# Substitutions in a nanobody against an Ascaridoidea SH3 domain-containing protein

The starting design is a 112-residue nanobody that lies against strands of its target, an SH3 domain-containing protein from Ascaridoidea. Every structure and binding outcome here is a computed prediction, and none comes from an experiment.

Target: MMTSSENNTSNAEHEIRNDDKTKQICRVLYDFNANADDEITIKAGDCVIIEGRINDDWLYGYTISDKSKTGRFPTTYVTQ

Starting nanobody: EVQLVESGGGLVQAGGSLRLSCVASGITSGLYYMAWYRQPPGNERDWVATIVGGIIIYADSVKGRFTVSRDNAKNTLYLQMNSLEPEDTATYYCWDRDREIWGQGTLVTVSS

Here is the predicted structure of the unmutated complex.
Amino acid sequence: MMTSSENNTSNAEHEIRNDDKTKQICRVLYDFNANADDEITIKAGDCVIIEGRINDDWLYGYTISDKSKTGRFPTTYVTQ
Amino acid sequence: EVQLVESGGGLVQAGGSLRLSCVASGITSGLYYMAWYRQPPGNERDWVATIVGGIIIYADSVKGRFTVSRDNAKNTLYLQMNSLEPEDTATYYCWDRDREIWGQGTLVTVSS
């Protein structure tokens, strides 16, 4: 459990570094084939790095195996 | 050696506009894969938008109100924010994926 004493002094820089360095990594559950220029193809068993949520139905990110494969893919096709 | 520095934050009334800048120093090649994130007070950091090559993607919550642009001659990434609302209050950060670096952030406060 984190202690509250770490929050009290000039810790904005410290907390920002602690909170913001890790991107969520999710496993792909189902194959998805890209159907538009801003979508990417992902394969079941791969992992993706999540940059962010576009909306309830779409995430944006890139595959760990090939960072050049970046784009959106369905939220329900990866485990969170 | 390579650093990102955000600026342009401040206090603005709802409905107003701000333009944020993120200047990259110490680089010899341009900016390719860049993003804006924001961290509302007391909350987790949220993704705002990404620019990669010629493609720009926005979170739906900001689409139509925010515009990302990039000037590689100045090694600068911009975020034009229009129609600001109190829920846009956050510290805004730029991020360079390929260099894996973050800026220090610039605070935007939108008052009602």

Numbering is sequential along each chain, with no antibody scheme applied. The binder's Y33 (CDR1) and T50 (CDR2) hydrogen-bond to target E51, while T50 and I57 (CDR2) rest on target Y60. In CDR3, W95 lies against target K23, and R97 against target Y62 and K67. From the framework, W47 covers target E51 through I54 and Y60, R45 forms a salt bridge with target D20, and D60 hydrogen-bonds to target I54 and N55.

Each mutant is built on and compared with the baseline, the best design so far. All substitutions are in the binder.

## T50->K and I57->V

The first mutant, T50->K with I57->V, is probably a worse binder. The model cannot place it reliably, so its new contacts are unknown. Lysine could in principle pair with target E51, but it may be too long for the space where threonine meets E51 and Y60. Valine also trims the side chain lying on target I54 and Y60.

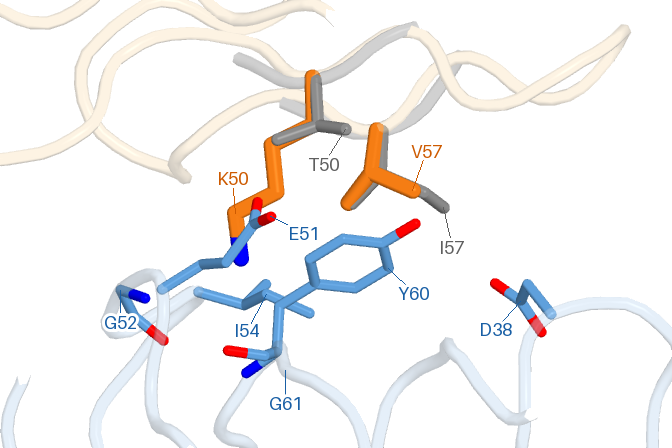
T50->K and I57->V overlaid on the earlier pose, with old side chains gray, new ones orange and target residues, including E51, I54 and Y60, blue. In every panel, a dashed line is a polar contact in that particular model; the text counts only contacts that most of the models share.

## Y33->H and V52->P

For Y33->H with V52->P, the prediction is better binding. H33 gives up tyrosine's contacts with target E51 and T70, and P52 in CDR2 only grazes target Y60, as valine did. The gain may arise elsewhere: binder I55 now meets target D37 and D38, and binder R97 hydrogen-bonds to target T70, though it stops packing against K67. Both substitutions enter the baseline.

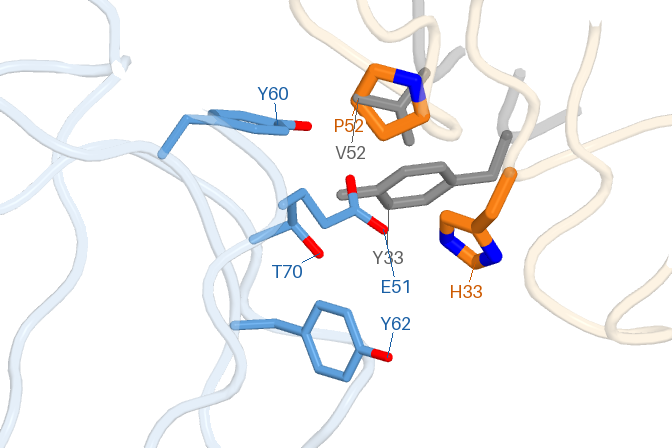
Y33->H and V52->P near target E51, Y60 and T70.

## T50->W and I57->K

For T50->W with I57->K, the model expects binding to fall sharply. No dependable pose emerges. Both original residues lie on target Y60, where tryptophan adds considerable bulk and lysine brings a charge to a largely nonpolar patch. Either could be disruptive.

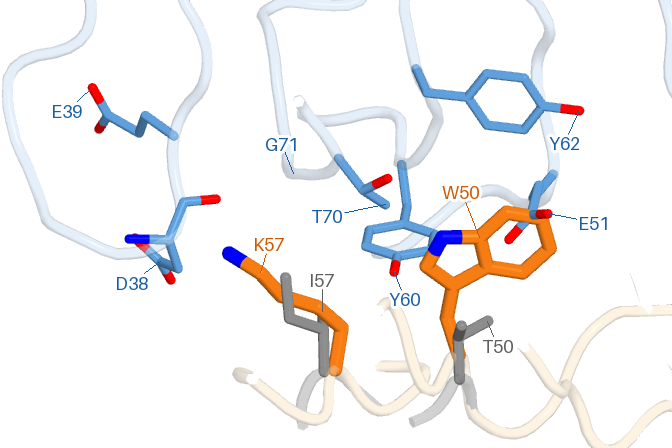
T50->W and I57->K overlaid on the earlier pose, near target D38, E51 and Y60.

## R97->P and D98->E

Consider R97->P with D98->E, which is predicted to worsen binding greatly. The complex becomes uncertain. In this baseline, R97 forms a salt bridge with target E51, lies on Y62, and hydrogen-bonds to T70 and the K67 backbone. Proline has neither that reach nor those donors, making it a likelier cause than the change at D98, which has no stable target contact.

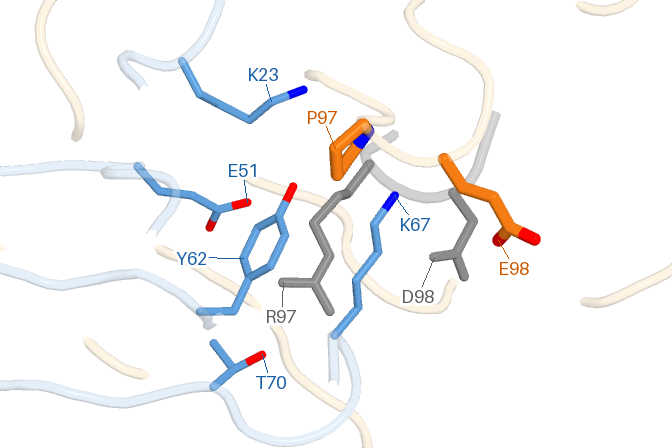
R97->P and D98->E overlaid on the earlier pose, near target E51, Y62, K67 and T70.

## T50->V and I57->H

Carrying T50->V and I57->H, the nanobody is probably a much weaker binder than the baseline. Its placement is unresolved. Valine keeps threonine's shape but lacks its hydroxyl, so size may not be all that matters at 50. Alternatively, histidine's polar ring may fit poorly where isoleucine meets target D38, I54 and Y60.

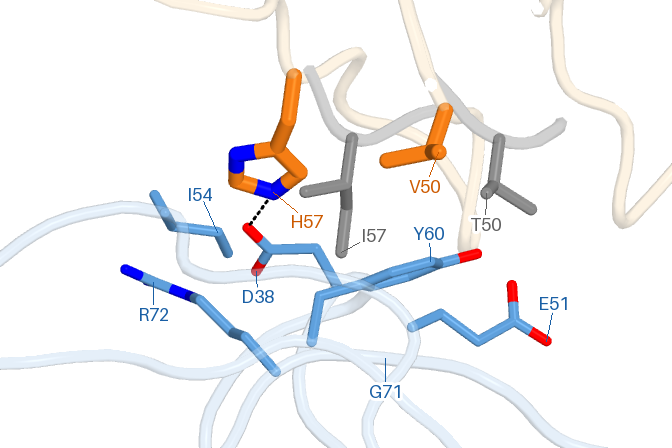
T50->V and I57->H near target D38, E51, I54 and Y60.

## T50->L and P52->R

T50->L with P52->R probably makes a worse binder. The model settles on no clear arrangement. Leucine might crowd target Y60, against which T50 sits, while arginine puts a long, charged side chain where proline only brushes that ring.

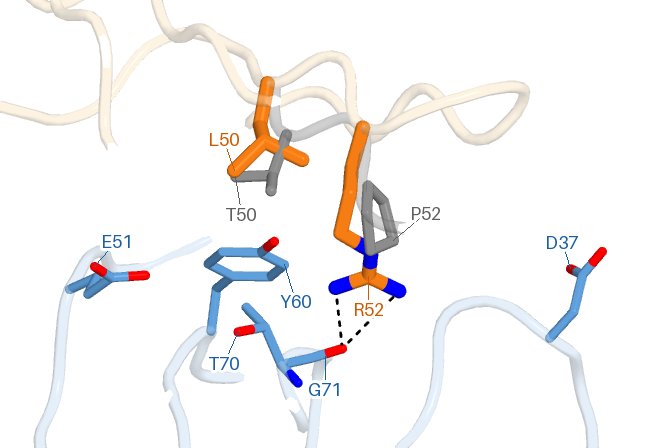
T50->L and P52->R near target D37, E51 and Y60.

## I57->L and R97->F

The computed verdict on I57->L with R97->F is far worse binding. There is no trustworthy pose to inspect. Phenylalanine could lie on target Y62, but cannot reproduce arginine's polar bonds to E51, K67 and T70. Leucine's different branching may also alter the fit against target I54 and Y60.

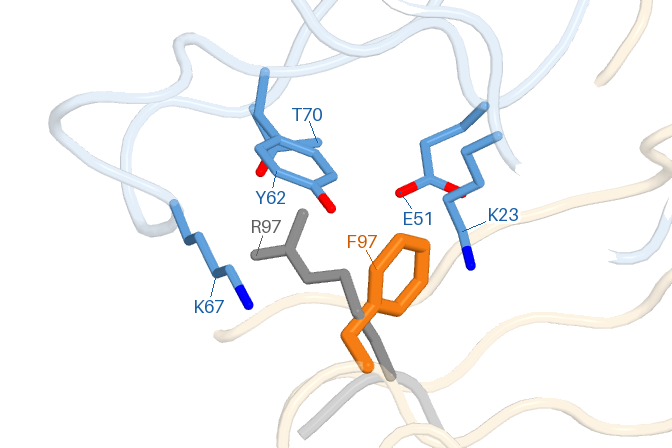
R97->F near target E51, Y62, K67 and T70.

## P52->V and W95->R

With P52->V and W95->R, predicted binding drops steeply. The binder's position is left in doubt. W95 only skims target K23 and E51 here, but arginine removes a broad ring and could bring positive charge near K23. Since the starting design accommodates V52, W95->R is the more plausible cause.

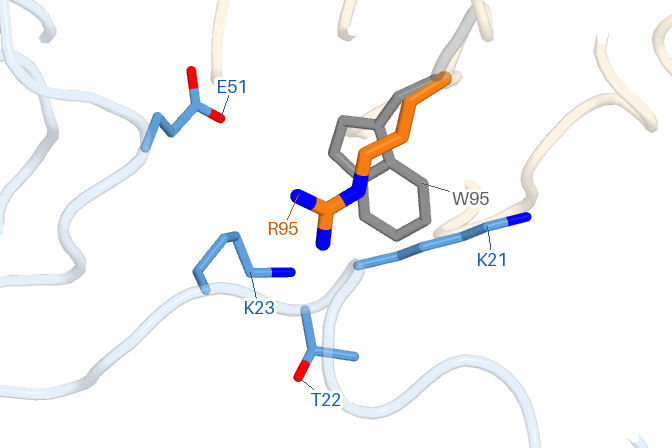
W95->R overlaid on the earlier pose, near target K21, K23 and E51.

## Y58->W and A59->M

Next come Y58->W and A59->M in CDR2, which together are expected to worsen binding. No convincing complex forms. Y58 brushes target I54, and A59 brushes R53 and I54. Such light contacts explain little, although both replacements are larger and might cause crowding.

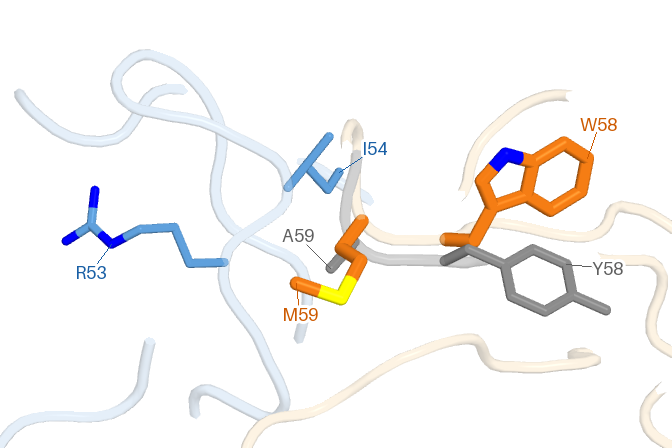
Y58->W and A59->M near target R53 and I54.

## T50->W and A59->E

A nanobody carrying T50->W and A59->E probably binds far more weakly than the baseline. Glutamate might have paired with target R53, but the pose is too uncertain to tell. Both mutants containing W50 fare badly, consistent with limited room beside target Y60.

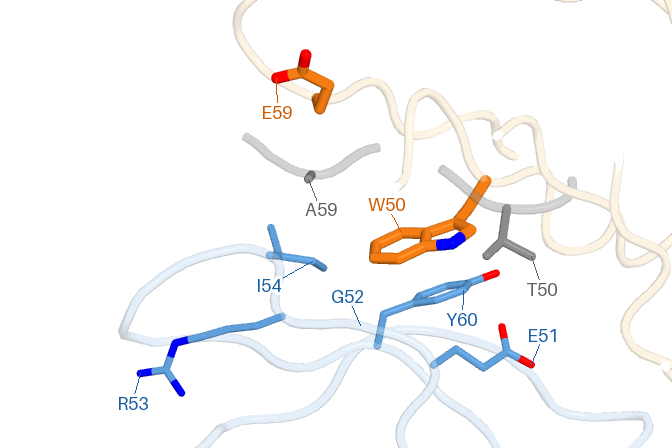
T50->W and A59->E near target E51, R53, I54 and Y60.

## I57->L and R97->P

I57->L with R97->P likely gives a much worse binder. The model again finds no secure placement. Each substitution has already appeared with another partner and a similar result. Losing arginine's bonds to target E51, K67 and T70 is a plausible explanation, though leucine cannot be cleared.

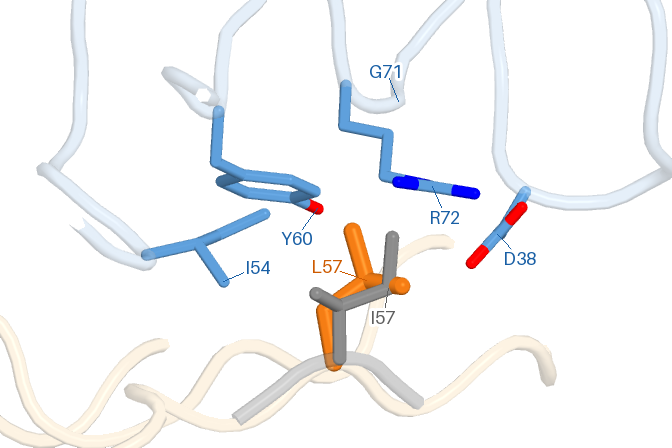
I57->L overlaid on the earlier pose, near target D38, I54 and Y60.

## I55->R and I57->T

For I55->R with I57->T in CDR2, the prediction is better binding. R55 keeps isoleucine's packing on target D37 and D38 and adds salt bridges to both. T57, branched at the same carbon as isoleucine, still rests on target I54 and Y60 but leaves D38. Binder H33 now hydrogen-bonds to target E51, and both H33 and W95 pack against it. The pair joins the baseline, with the credit undivided.

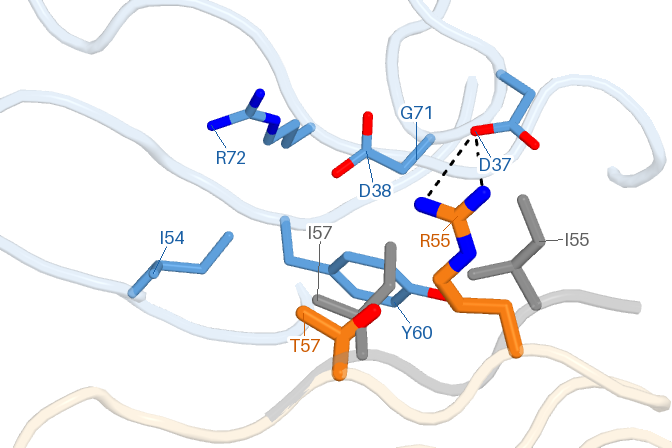
I55->R and I57->T near target D37, D38, I54 and Y60.

## R55->A and I56->P

For R55->A with I56->P, the model expects binding to rise. A55 loses arginine's packing and salt bridges with target D37 and D38, and neither isoleucine nor proline at 56 holds a steady contact. The contacts do not explain the gain, though proline may stiffen CDR2 in a useful shape. Those salt bridges appear dispensable, and both substitutions are carried forward.

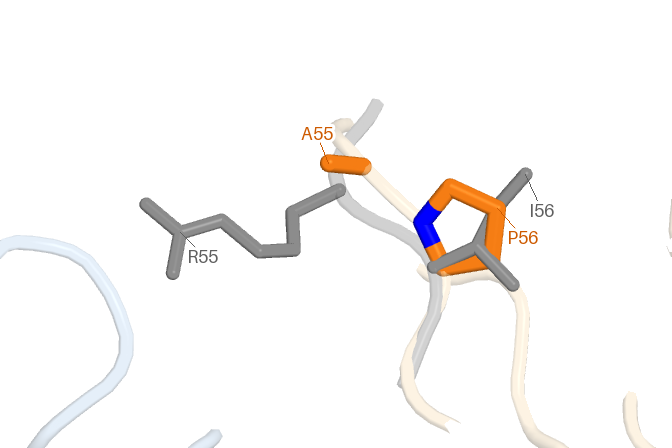
R55->A and I56->P with the old binder overlaid on the new pose, and no target residue near enough to draw.

## T57->V and R97->Y

Consider T57->V with R97->Y, predicted to weaken binding substantially. V57 keeps threonine's contacts with target I54 and Y60. Y97 hydrogen-bonds to target E51 and packs on E51, Y62 and T70, but loses arginine's hydrogen bonds to T70 and the K67 backbone. The pose shifts, with binder H33 leaving E51 and hydrogen-bonding to T70. Tyrosine's new contacts seem a poor trade for the arrangement they displace.

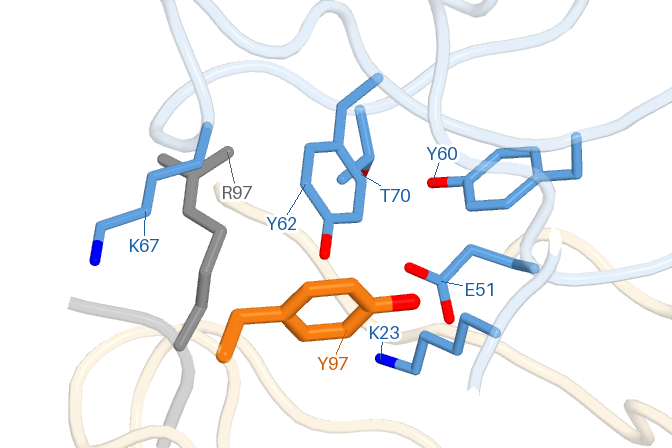
R97->Y near target E51, Y62, K67 and T70.

## Y58->D and R97->K

Carrying Y58->D and R97->K, the nanobody is probably far weaker than the baseline. Its docking is ambiguous. Lysine keeps the charge but lacks the flat, branched tip that lets arginine reach both target T70 and the K67 backbone. Aspartate also removes a ring that lightly touches target I54.

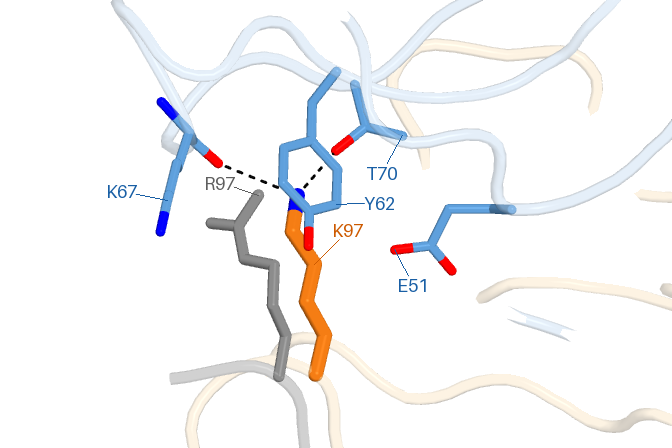
R97->K near target E51, Y62, K67 and T70.

## T57->S and D98->N

T57->S with D98->N probably makes a much worse binder. The model offers no firm pose. Serine lacks a methyl group that may help threonine pack on target I54 and Y60. D98 only grazes target K67, but its negative charge might ease the closeness of that lysine to binder R97, which asparagine could not do.

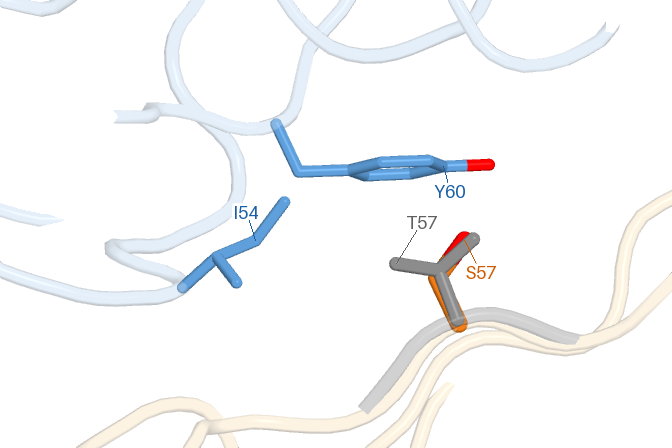
T57->S overlaid on the earlier pose, near target I54 and Y60.

## R97->K and D98->N

The computed verdict on R97->K with D98->N is far worse binding. Its orientation cannot be established. Both changes fall beside target K67, where they may weaken hydrogen bonding and remove a compensating charge. Neither is tested alone, so their shares remain unknown.

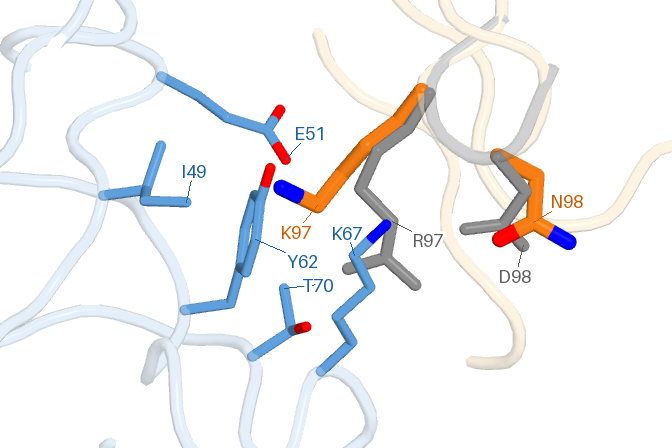
R97->K and D98->N overlaid on the earlier pose, near target E51, Y62, K67 and T70.

## The final design

The best design is the baseline established by R55->A and I56->P. Relative to the start, it carries Y33->H, V52->P, I55->A, I56->P and I57->T. It is predicted to bind far better, with a confidently modelled interface.

Final nanobody: EVQLVESGGGLVQAGGSLRLSCVASGITSGLYHMAWYRQPPGNERDWVATIPGGAPTYADSVKGRFTVSRDNAKNTLYLQMNSLEPEDTATYYCWDRDREIWGQGTLVTVSS

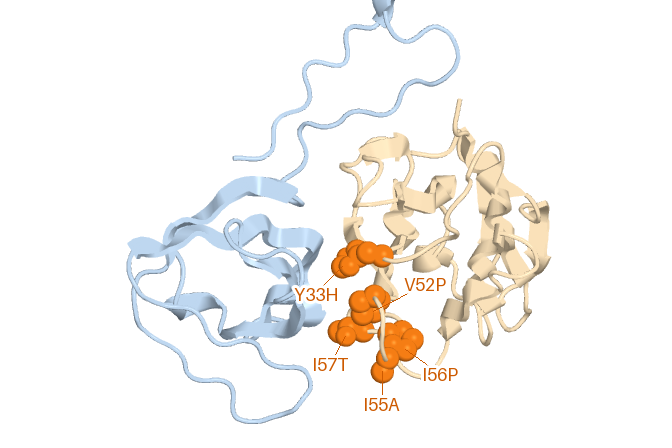
The whole final complex, with the target pale blue, the binder pale orange and side chains that differ from the start as orange spheres.

## What the predictions favor against this target

Because substitutions come in pairs, preferences at single positions are inferences.

Target E51 is the polar hub. The predictions favor surrounding it with hydrogen-bond partners: binder H33 and T50, with Y37 reaching its backbone and W95 packing alongside. Target I54 and Y60 suit the broad ring of binder W47 and a compact, branched residue at 57, with threonine in the best design. Target Y62, K67 and T70 suit arginine at 97, which combines packing with hydrogen bonds despite the like charge nearby.

The framework completes the interface, with binder R45 pairing with target D20, D60 hydrogen-bonding to target I54 and N55, and Y93 resting on target I16. In CDR2, the favored design has prolines at 52 and 56 and alanine at 55, and needs no salt bridge to target D37 or D38.

The predictions argue against replacing binder T50 or R97, even with similar residues, since every such mutant scores below its baseline. They also counsel caution with leucine, lysine, histidine or serine at 57, arginine at 95, and changes at 58, 59 or 98.